Sequence variants of a minibinder against a bacterial cytotoxin

The surface that this binder covers on its target, a bacterial cytotoxin, consists of an exposed strand near the N-terminus and a neighbouring helix whose hydrophobic face is bordered by charged side chains. The 68-residue minibinder pairs its second strand with the target strand and sets its first two helices against the target helix. All structures and effects on binding described here come from a structure prediction model, not from laboratory measurement.

Target sequence: MLEFAFTRSFQKSLKRLHSHEKVAIQREVDSFMLAMDVRQVPTGFGLKKLGSDLWEFRADLPIRVLFQWDKRTITFLFVGNHNEVQRFLKHYQ

Starting binder: MLSEEDHAKLMKAFREYLVEARAAGIDPVPPDKIDEDGNPVYTGKNIRRLFYKHADPEIKAILDKLPQ

Folding the sequences together gives this model.
């Protein structure tokens, strides 16, 4: 059974999105949580491993969700476009 | 492990549940707890339980196939 945590950096990045983007992204993140819990490594999300425990999925065409996955814990770190994710990663430990 | 058909039905129904709950002003996926750092935490167990309460009998039957 998986656990999902939402960091303050994720919450801040989500708040910066336009209202209808925020609604669509929240729906996709919620769907992703169920999908991961039901079938690890679900298809249809563009799931991509970036590092040892660092991952992304595509919540919308330009918007990616960055998360850390360690055993049974998934921690959502950031949401944004490719450039914003890259900028976040440069400053993230 | 769910069949592809059951998985597709489950995910479709869940996406519909999310839309319906949000339209009604209800948080369809409330957090289980707040961790030591103040971050909201969710579990698949609680997500399934809340969705189960909403789900029709066909979807309940699919959810019953999942490991506890």
């Amino acid at each position: 059974m998986l656990e999902f945590a939402f960091t303050r950096s994720f919450q801040k990045s989500l708040k910066r999105l336009h209202s209808h983007e925020k609604v669509a992204i929240q729906r996709e993140v919620d769907s992703f949580m169920l999908a991961m819990d039901v079938r690890q490594v679900p298809t249809g999300f563009g799931l991509k491993k970036l590092g040892s425990d660092l991952w992304e999925f595509r919540a919308d065409l330009p918007i990616r969700v960055l998360f850390q996955w360690d055993k049974r814990t998934i921690t959502f770190l950031f949401v944004g476009n490719h450039n914003e994710v890259q900028r976040f990663l440069k400053h993230y430990q | 492990m769910l069949s592809e058909e059951d998985h597709a039905k489950l995910m479709k129904a869940f996406r519909e549940y999310l839309v319906e709950a949000r339209a009604a002003g209800i948080d369809p996926v409330p957090p289980d707890k707040i961790d030591e750092d103040g971050n909201p935490v969710y579990t698949g167990k609680n997500i399934r339980r809340l969705f189960y309460k909403h789900a029709d009998p066909e979807i309940k039957a699919i959810l019953d196939k999942l490991p506890q």

Each mutant is made from the current lead, the best design so far, and compared with it. Target residues are labelled as such, and all others belong to the binder.

Suppose Ala21→Met is present. Is the design predicted to become a poorer binder?

Result: No, a better one, and the mutation is carried forward. Neither alanine nor methionine makes a steady target contact from this spot in the first helix, and Pro40 loses its contact with target Gln11. The contacts do not explain the gain.

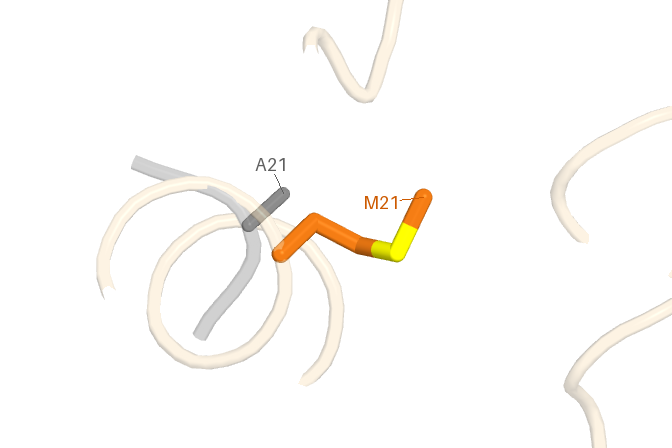
Ala21→Met, with the old side chain in gray and the new in orange; target residues, blue in close-ups, are too distant to be drawn here. Each close-up shows one of several predicted models, with close polar atoms joined by dashes; the text follows the consensus of the predictions, so the two can differ.

Does the Gly44→Gln mutant hold onto the target as well as the current lead in the model?

Result: No, far less well. Gly44, at the start of the second helix, forms a backbone hydrogen bond with target Leu2. Glutamine keeps it and adds contacts with target Met1, Leu2 and Asp37, but Arg48 loses its hydrogen bond to the backbone of target Asp37. The added side chain may crowd this junction.

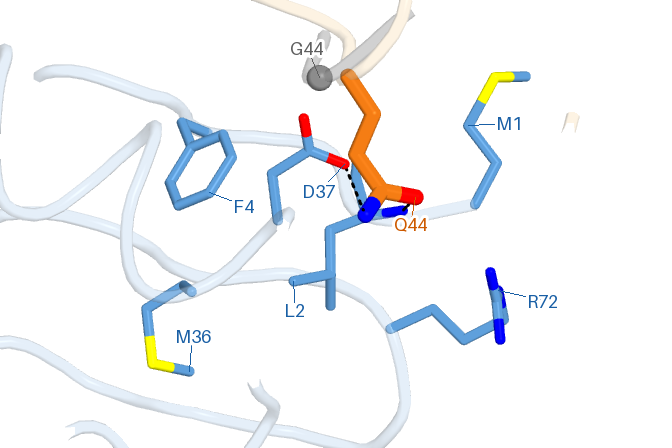
Gly44→Gln, with target Met1, Leu2, Phe4, Met36, Asp37 and Arg72.

Is the Val19→Glu mutant expected to keep, gain or lose binding?

Result: It is likely to lose a great deal. Val19, in the first helix, only grazes target Arg27, whereas glutamate forms a salt bridge with it. Elsewhere, Glu4 and His7 let go of target Arg39 as contacts shift toward target Gln40, and Arg48 loses its bond to the backbone of target Asp37. These changes may cost more than the new bridge supplies.

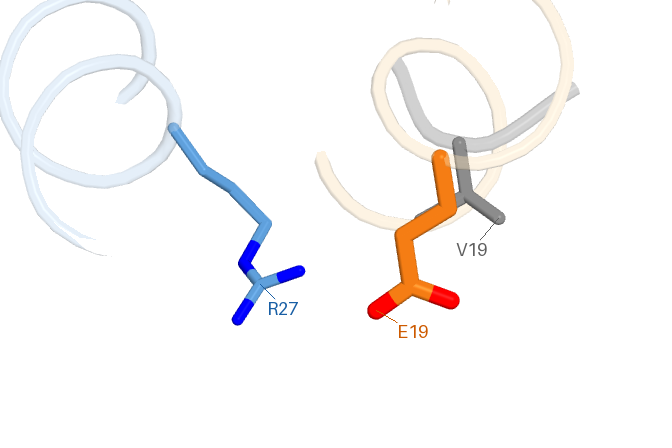
Val19→Glu, with target Arg27.

True or false: relative to the current lead, Arg15→Met is predicted to favor binding?

Result: False; it is predicted to disfavor binding. Arg15, in the first helix, forms a salt bridge with target Glu28, while uncharged methionine rests against target Arg27 instead. The bridge between Glu4 and target Arg39 also disappears, so lost charge pairing is a plausible cause.

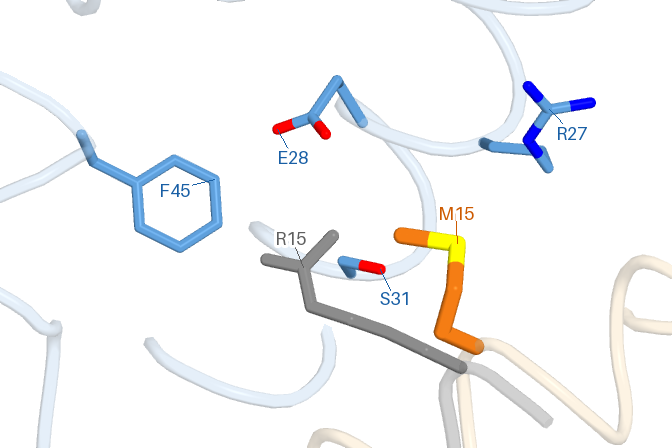
Arg15→Met, with target Arg27, Glu28, Ser31 and Phe45.

Suppose the binder carries Arg48→Asn. Does its computed binding become poorer?

Result: Yes, far poorer. From the second helix, Arg48 lies against target Met1 and holds target Asp37 through a salt bridge and a hydrogen bond to its backbone. Short, neutral asparagine probably cannot do the same, although the model cannot place this mutant reliably, so its contacts are unknown.

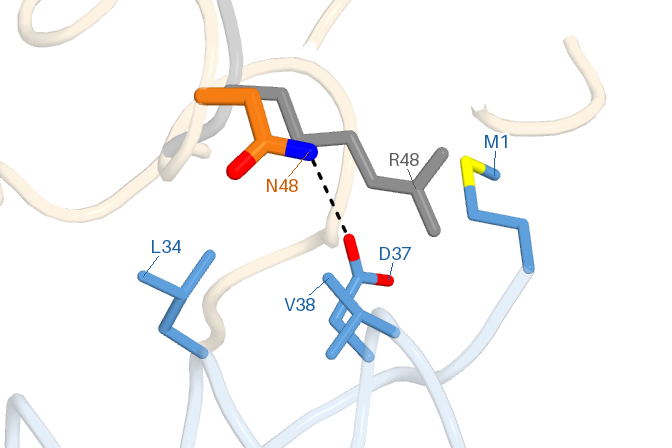
Arg48→Asn, with target Met1, Leu34, Asp37 and Val38.

Is the Glu20→Arg mutant predicted to hold onto the target as well as before?

Result: Yes, and even better, so the current lead now carries Glu20→Arg/Ala21→Met. Neither side chain at this first-helix position touches the target consistently. Reversing the charge might act on the binder's own helix or at long range, but the contacts offer no explanation.

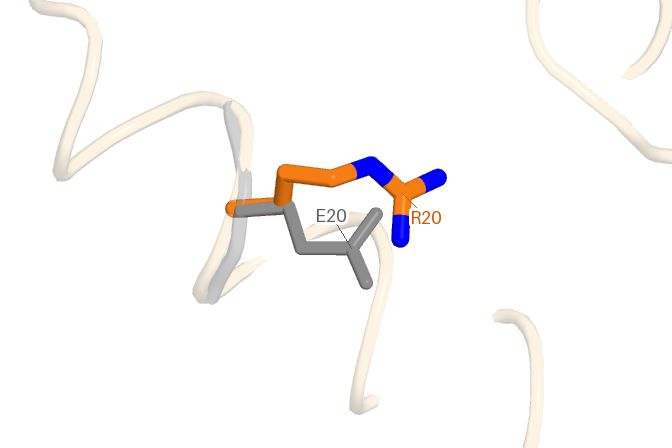
Glu20→Arg, with no target residue near enough to be drawn.

Should the Asn39→Tyr mutant be expected to keep, gain or lose binding?

Result: It is likely to keep about the same binding, and the current lead stays. Asn39, in the second strand, touches target Phe6 and Thr7 and hydrogen bonds to target Gln11. Tyrosine leans on target Arg8 instead, while binder Leu2 loses its backbone hydrogen bond to target Arg39. The exchange appears roughly even.

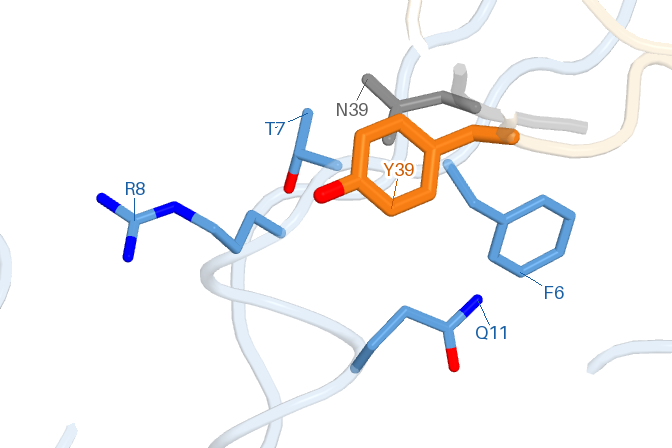
Asn39→Tyr, with target Phe6, Thr7, Arg8 and Gln11.

True or false: Leu2→Trp favors binding in the model?

Result: False; modelled binding weakens. In the binder's N-terminal loop, Leu2 uses its backbone to hydrogen bond with target Arg39. Tryptophan lies against target Val38 and Arg39 but lacks that bond, and its larger surface apparently does not make up the difference.

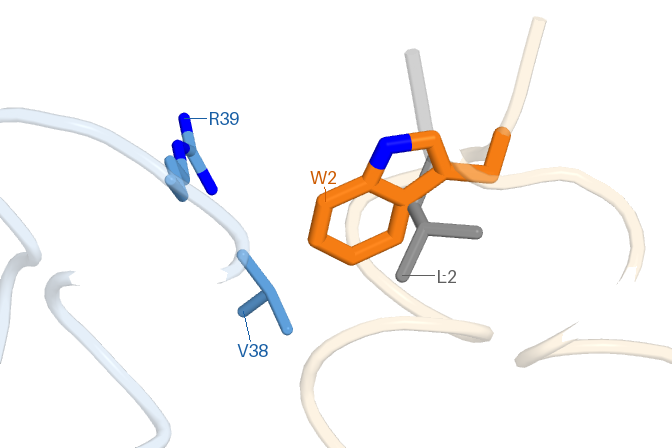
Leu2→Trp, with target Val38 and Arg39.

Suppose Phe14→Tyr is introduced. Is a poorer binder expected?

Result: Yes, a poorer one. Phe14 reaches from the first helix to target Asp30, Ser31 and Leu34. Tyrosine keeps only the last two contacts, while Phe51 parts from target Leu34 and Arg15 from target Ser31. Its extra hydroxyl may fit badly in this closely packed, partly hydrophobic spot.

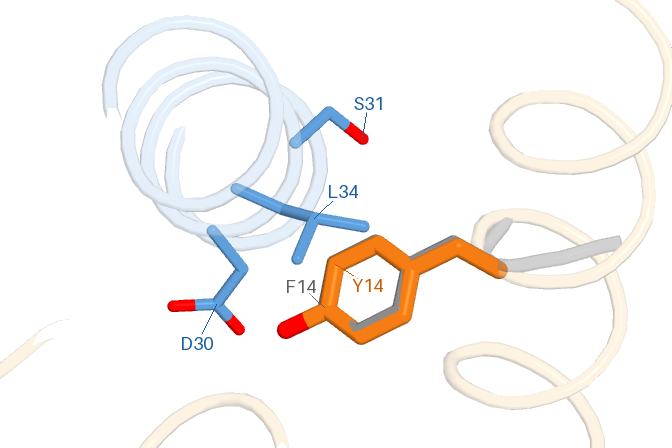
Phe14→Tyr, with target Asp30, Ser31 and Leu34.

With Gly44→Leu, is the predicted hold on the target as good as before?

Result: No, it is far weaker. Leucine touches target Phe4, Met33, Leu34 and Asp37 but gives up glycine's backbone bond to target Leu2. Ile47 also leaves target Met33, and Phe51 leaves target Leu34. Like glutamine, leucine seems to make room for itself at its neighbours' expense.

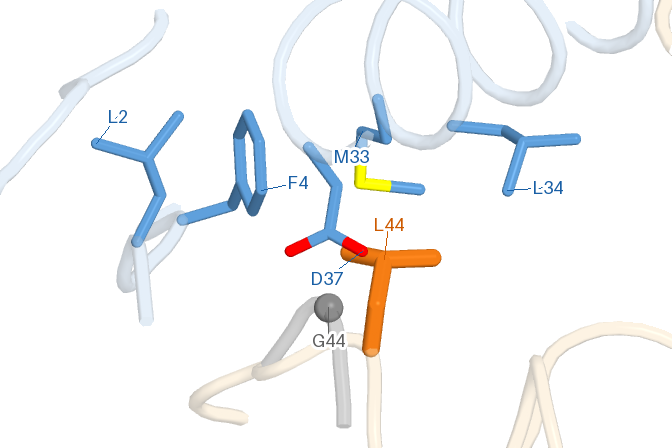
Gly44→Leu, with target Leu2, Phe4, Met33, Leu34 and Asp37.

Is Gly38→Tyr expected to preserve, strengthen or weaken binding?

Result: It is likely to weaken it. Neither residue makes a lasting target contact from this position in the second strand, so the contacts leave the loss unexplained. Glycine may permit a backbone shape that tyrosine adopts less easily.

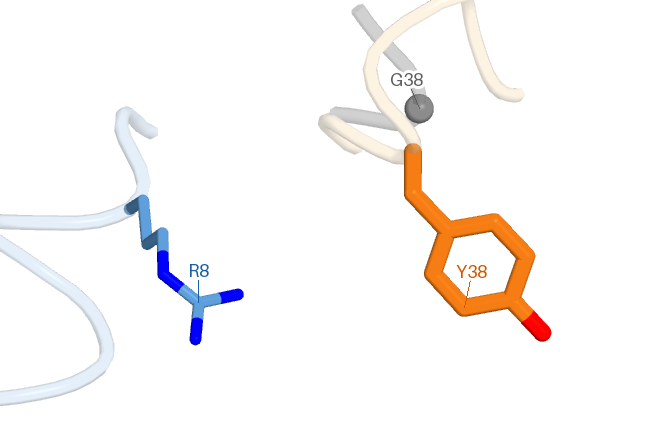
Gly38→Tyr, with target Arg8.

True or false: Arg22→Lys improves on the current lead's computed binding?

Result: False; computed binding declines. Arg22, in the first helix, forms a salt bridge with target Asp30, whereas lysine merely brushes target Arg27. Since both are positive, the bridge probably depends on arginine's reach and its broad guanidinium group.

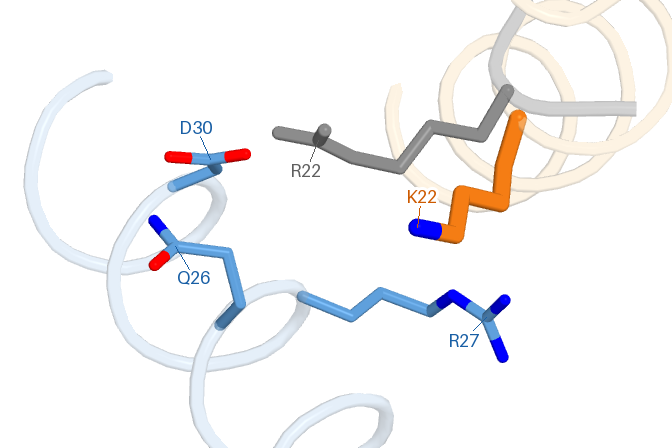
Arg22→Lys, with target Gln26, Arg27 and Asp30.

Suppose the mutation is Phe14→Ile. Does the model predict a poorer binder?

Result: Yes, a much poorer one. Phenylalanine covers target Asp30, Ser31 and Leu34, but isoleucine yields no trustworthy bound arrangement to compare. Together with the tyrosine mutant, this suggests that the site suits a flat, nonpolar ring and that hydrophobicity alone is not enough.

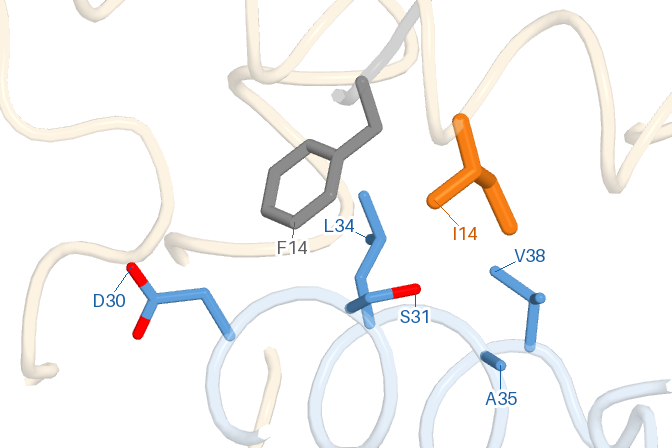
Phe14→Ile, with target Asp30, Ser31, Leu34, Ala35 and Val38.

Is the Gly44→His mutant expected to grip the target as well as the current lead does?

Result: No, far less well. Histidine touches target Met1 and loses the backbone bond to target Leu2. Ile47 gains contacts, but Leu10, Arg15 and Lys45 each lose packing against the target. Amide, aliphatic and aromatic replacements all fare badly, which points to a need for glycine's small size or backbone freedom.

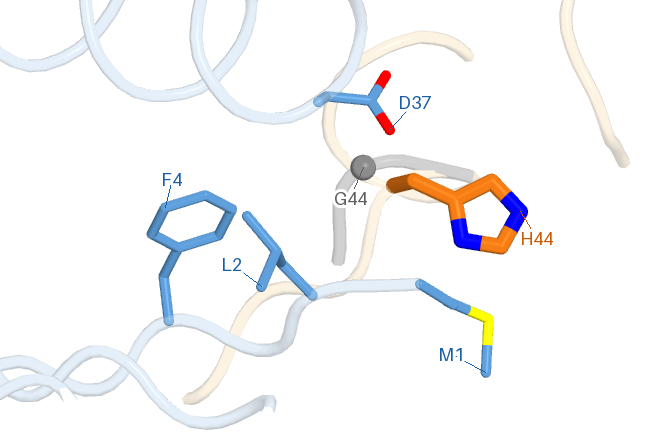
Gly44→His, with target Met1, Leu2, Phe4 and Asp37.

Is the Tyr42→Val mutant predicted to keep, gain or lose binding?

Result: It is likely to gain a great deal, and the mutation joins the current lead. Like tyrosine, valine pairs its backbone with target Phe4 and touches target Phe6 and Met33. Around it, Val29 reaches target Met33, Val41 shifts from target Glu3 to target Ala5, and Arg15 gains a hydrogen bond to target Ser31, while Phe14 leaves target Asp30. A compact, beta-branched residue suits the second strand and may let the surfaces settle together more comfortably.

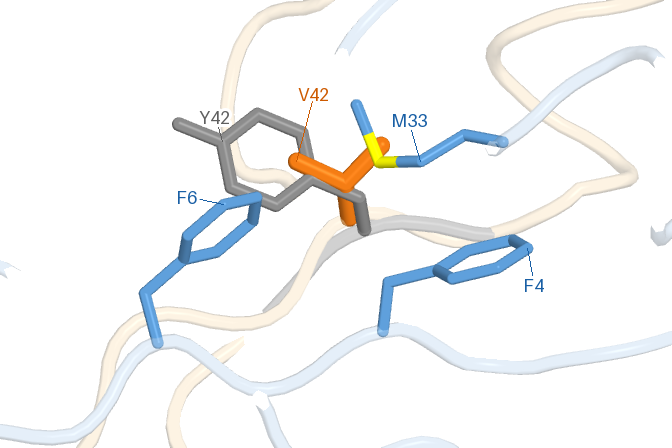
Tyr42→Val, with target Phe4, Phe6 and Met33.

True or false: relative to the current lead, Leu18→Val is expected to favor binding?

Result: False; predicted binding is about the same, and leucine stays. Leu18, in the first helix, touches target Asp30, and valine touches both target Arg27 and Asp30. Arg22 gains a contact with target Gln26, while Arg15 loses its hydrogen bond to target Ser31. The position seems to accept either aliphatic side chain.

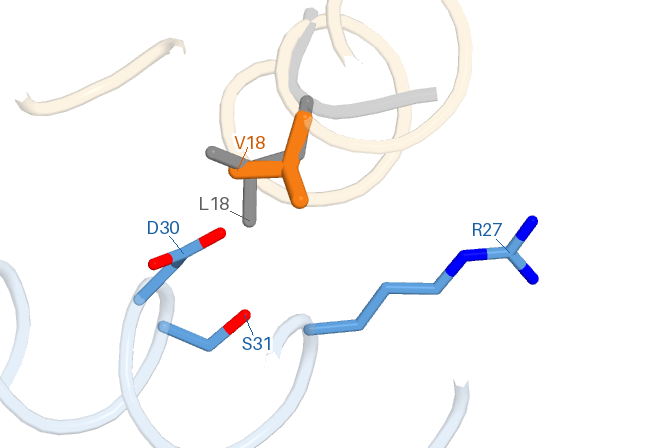
Leu18→Val, with target Arg27, Asp30 and Ser31.

The best design overall carries Glu20→Arg/Ala21→Met/Tyr42→Val. It is predicted to bind far better than the starting design, and its interface is modelled with confidence.

Final binder: MLSEEDHAKLMKAFREYLVRMRAAGIDPVPPDKIDEDGNPVVTGKNIRRLFYKHADPEIKAILDKLPQ

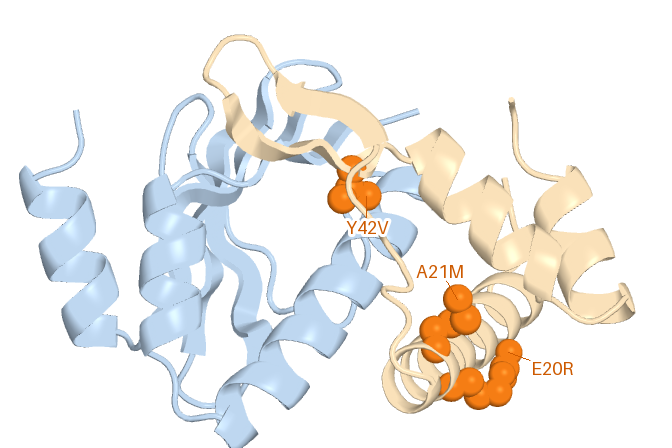
The whole final complex, with the target in pale blue, the binder in pale orange and the side chains of Glu20→Arg/Ala21→Met/Tyr42→Val as orange spheres.

The predictions favor a binder that pairs its backbone with the target's N-terminal stretch, joining Pro40, Val42 and Gly44 to target Phe6, Phe4 and Leu2. They prefer valine to tyrosine at position 42, and glycine to every replacement tried at 44. Against the target helix, they favor phenylalanine at 14, which joins Met11, Ile47 and Phe51 around target Leu34, and arginines at 15, 22 and 48 to meet target Glu28, Asp30 and Asp37. Arg20 and Met21 help without steady target contacts, while positions 18 and 39 tolerate the alternatives tried. The predictions argue against replacing the salt-bridging arginines, placing bulky aromatics at 2 or 38, or putting glutamate at 19, even where the new side chain makes contacts of its own.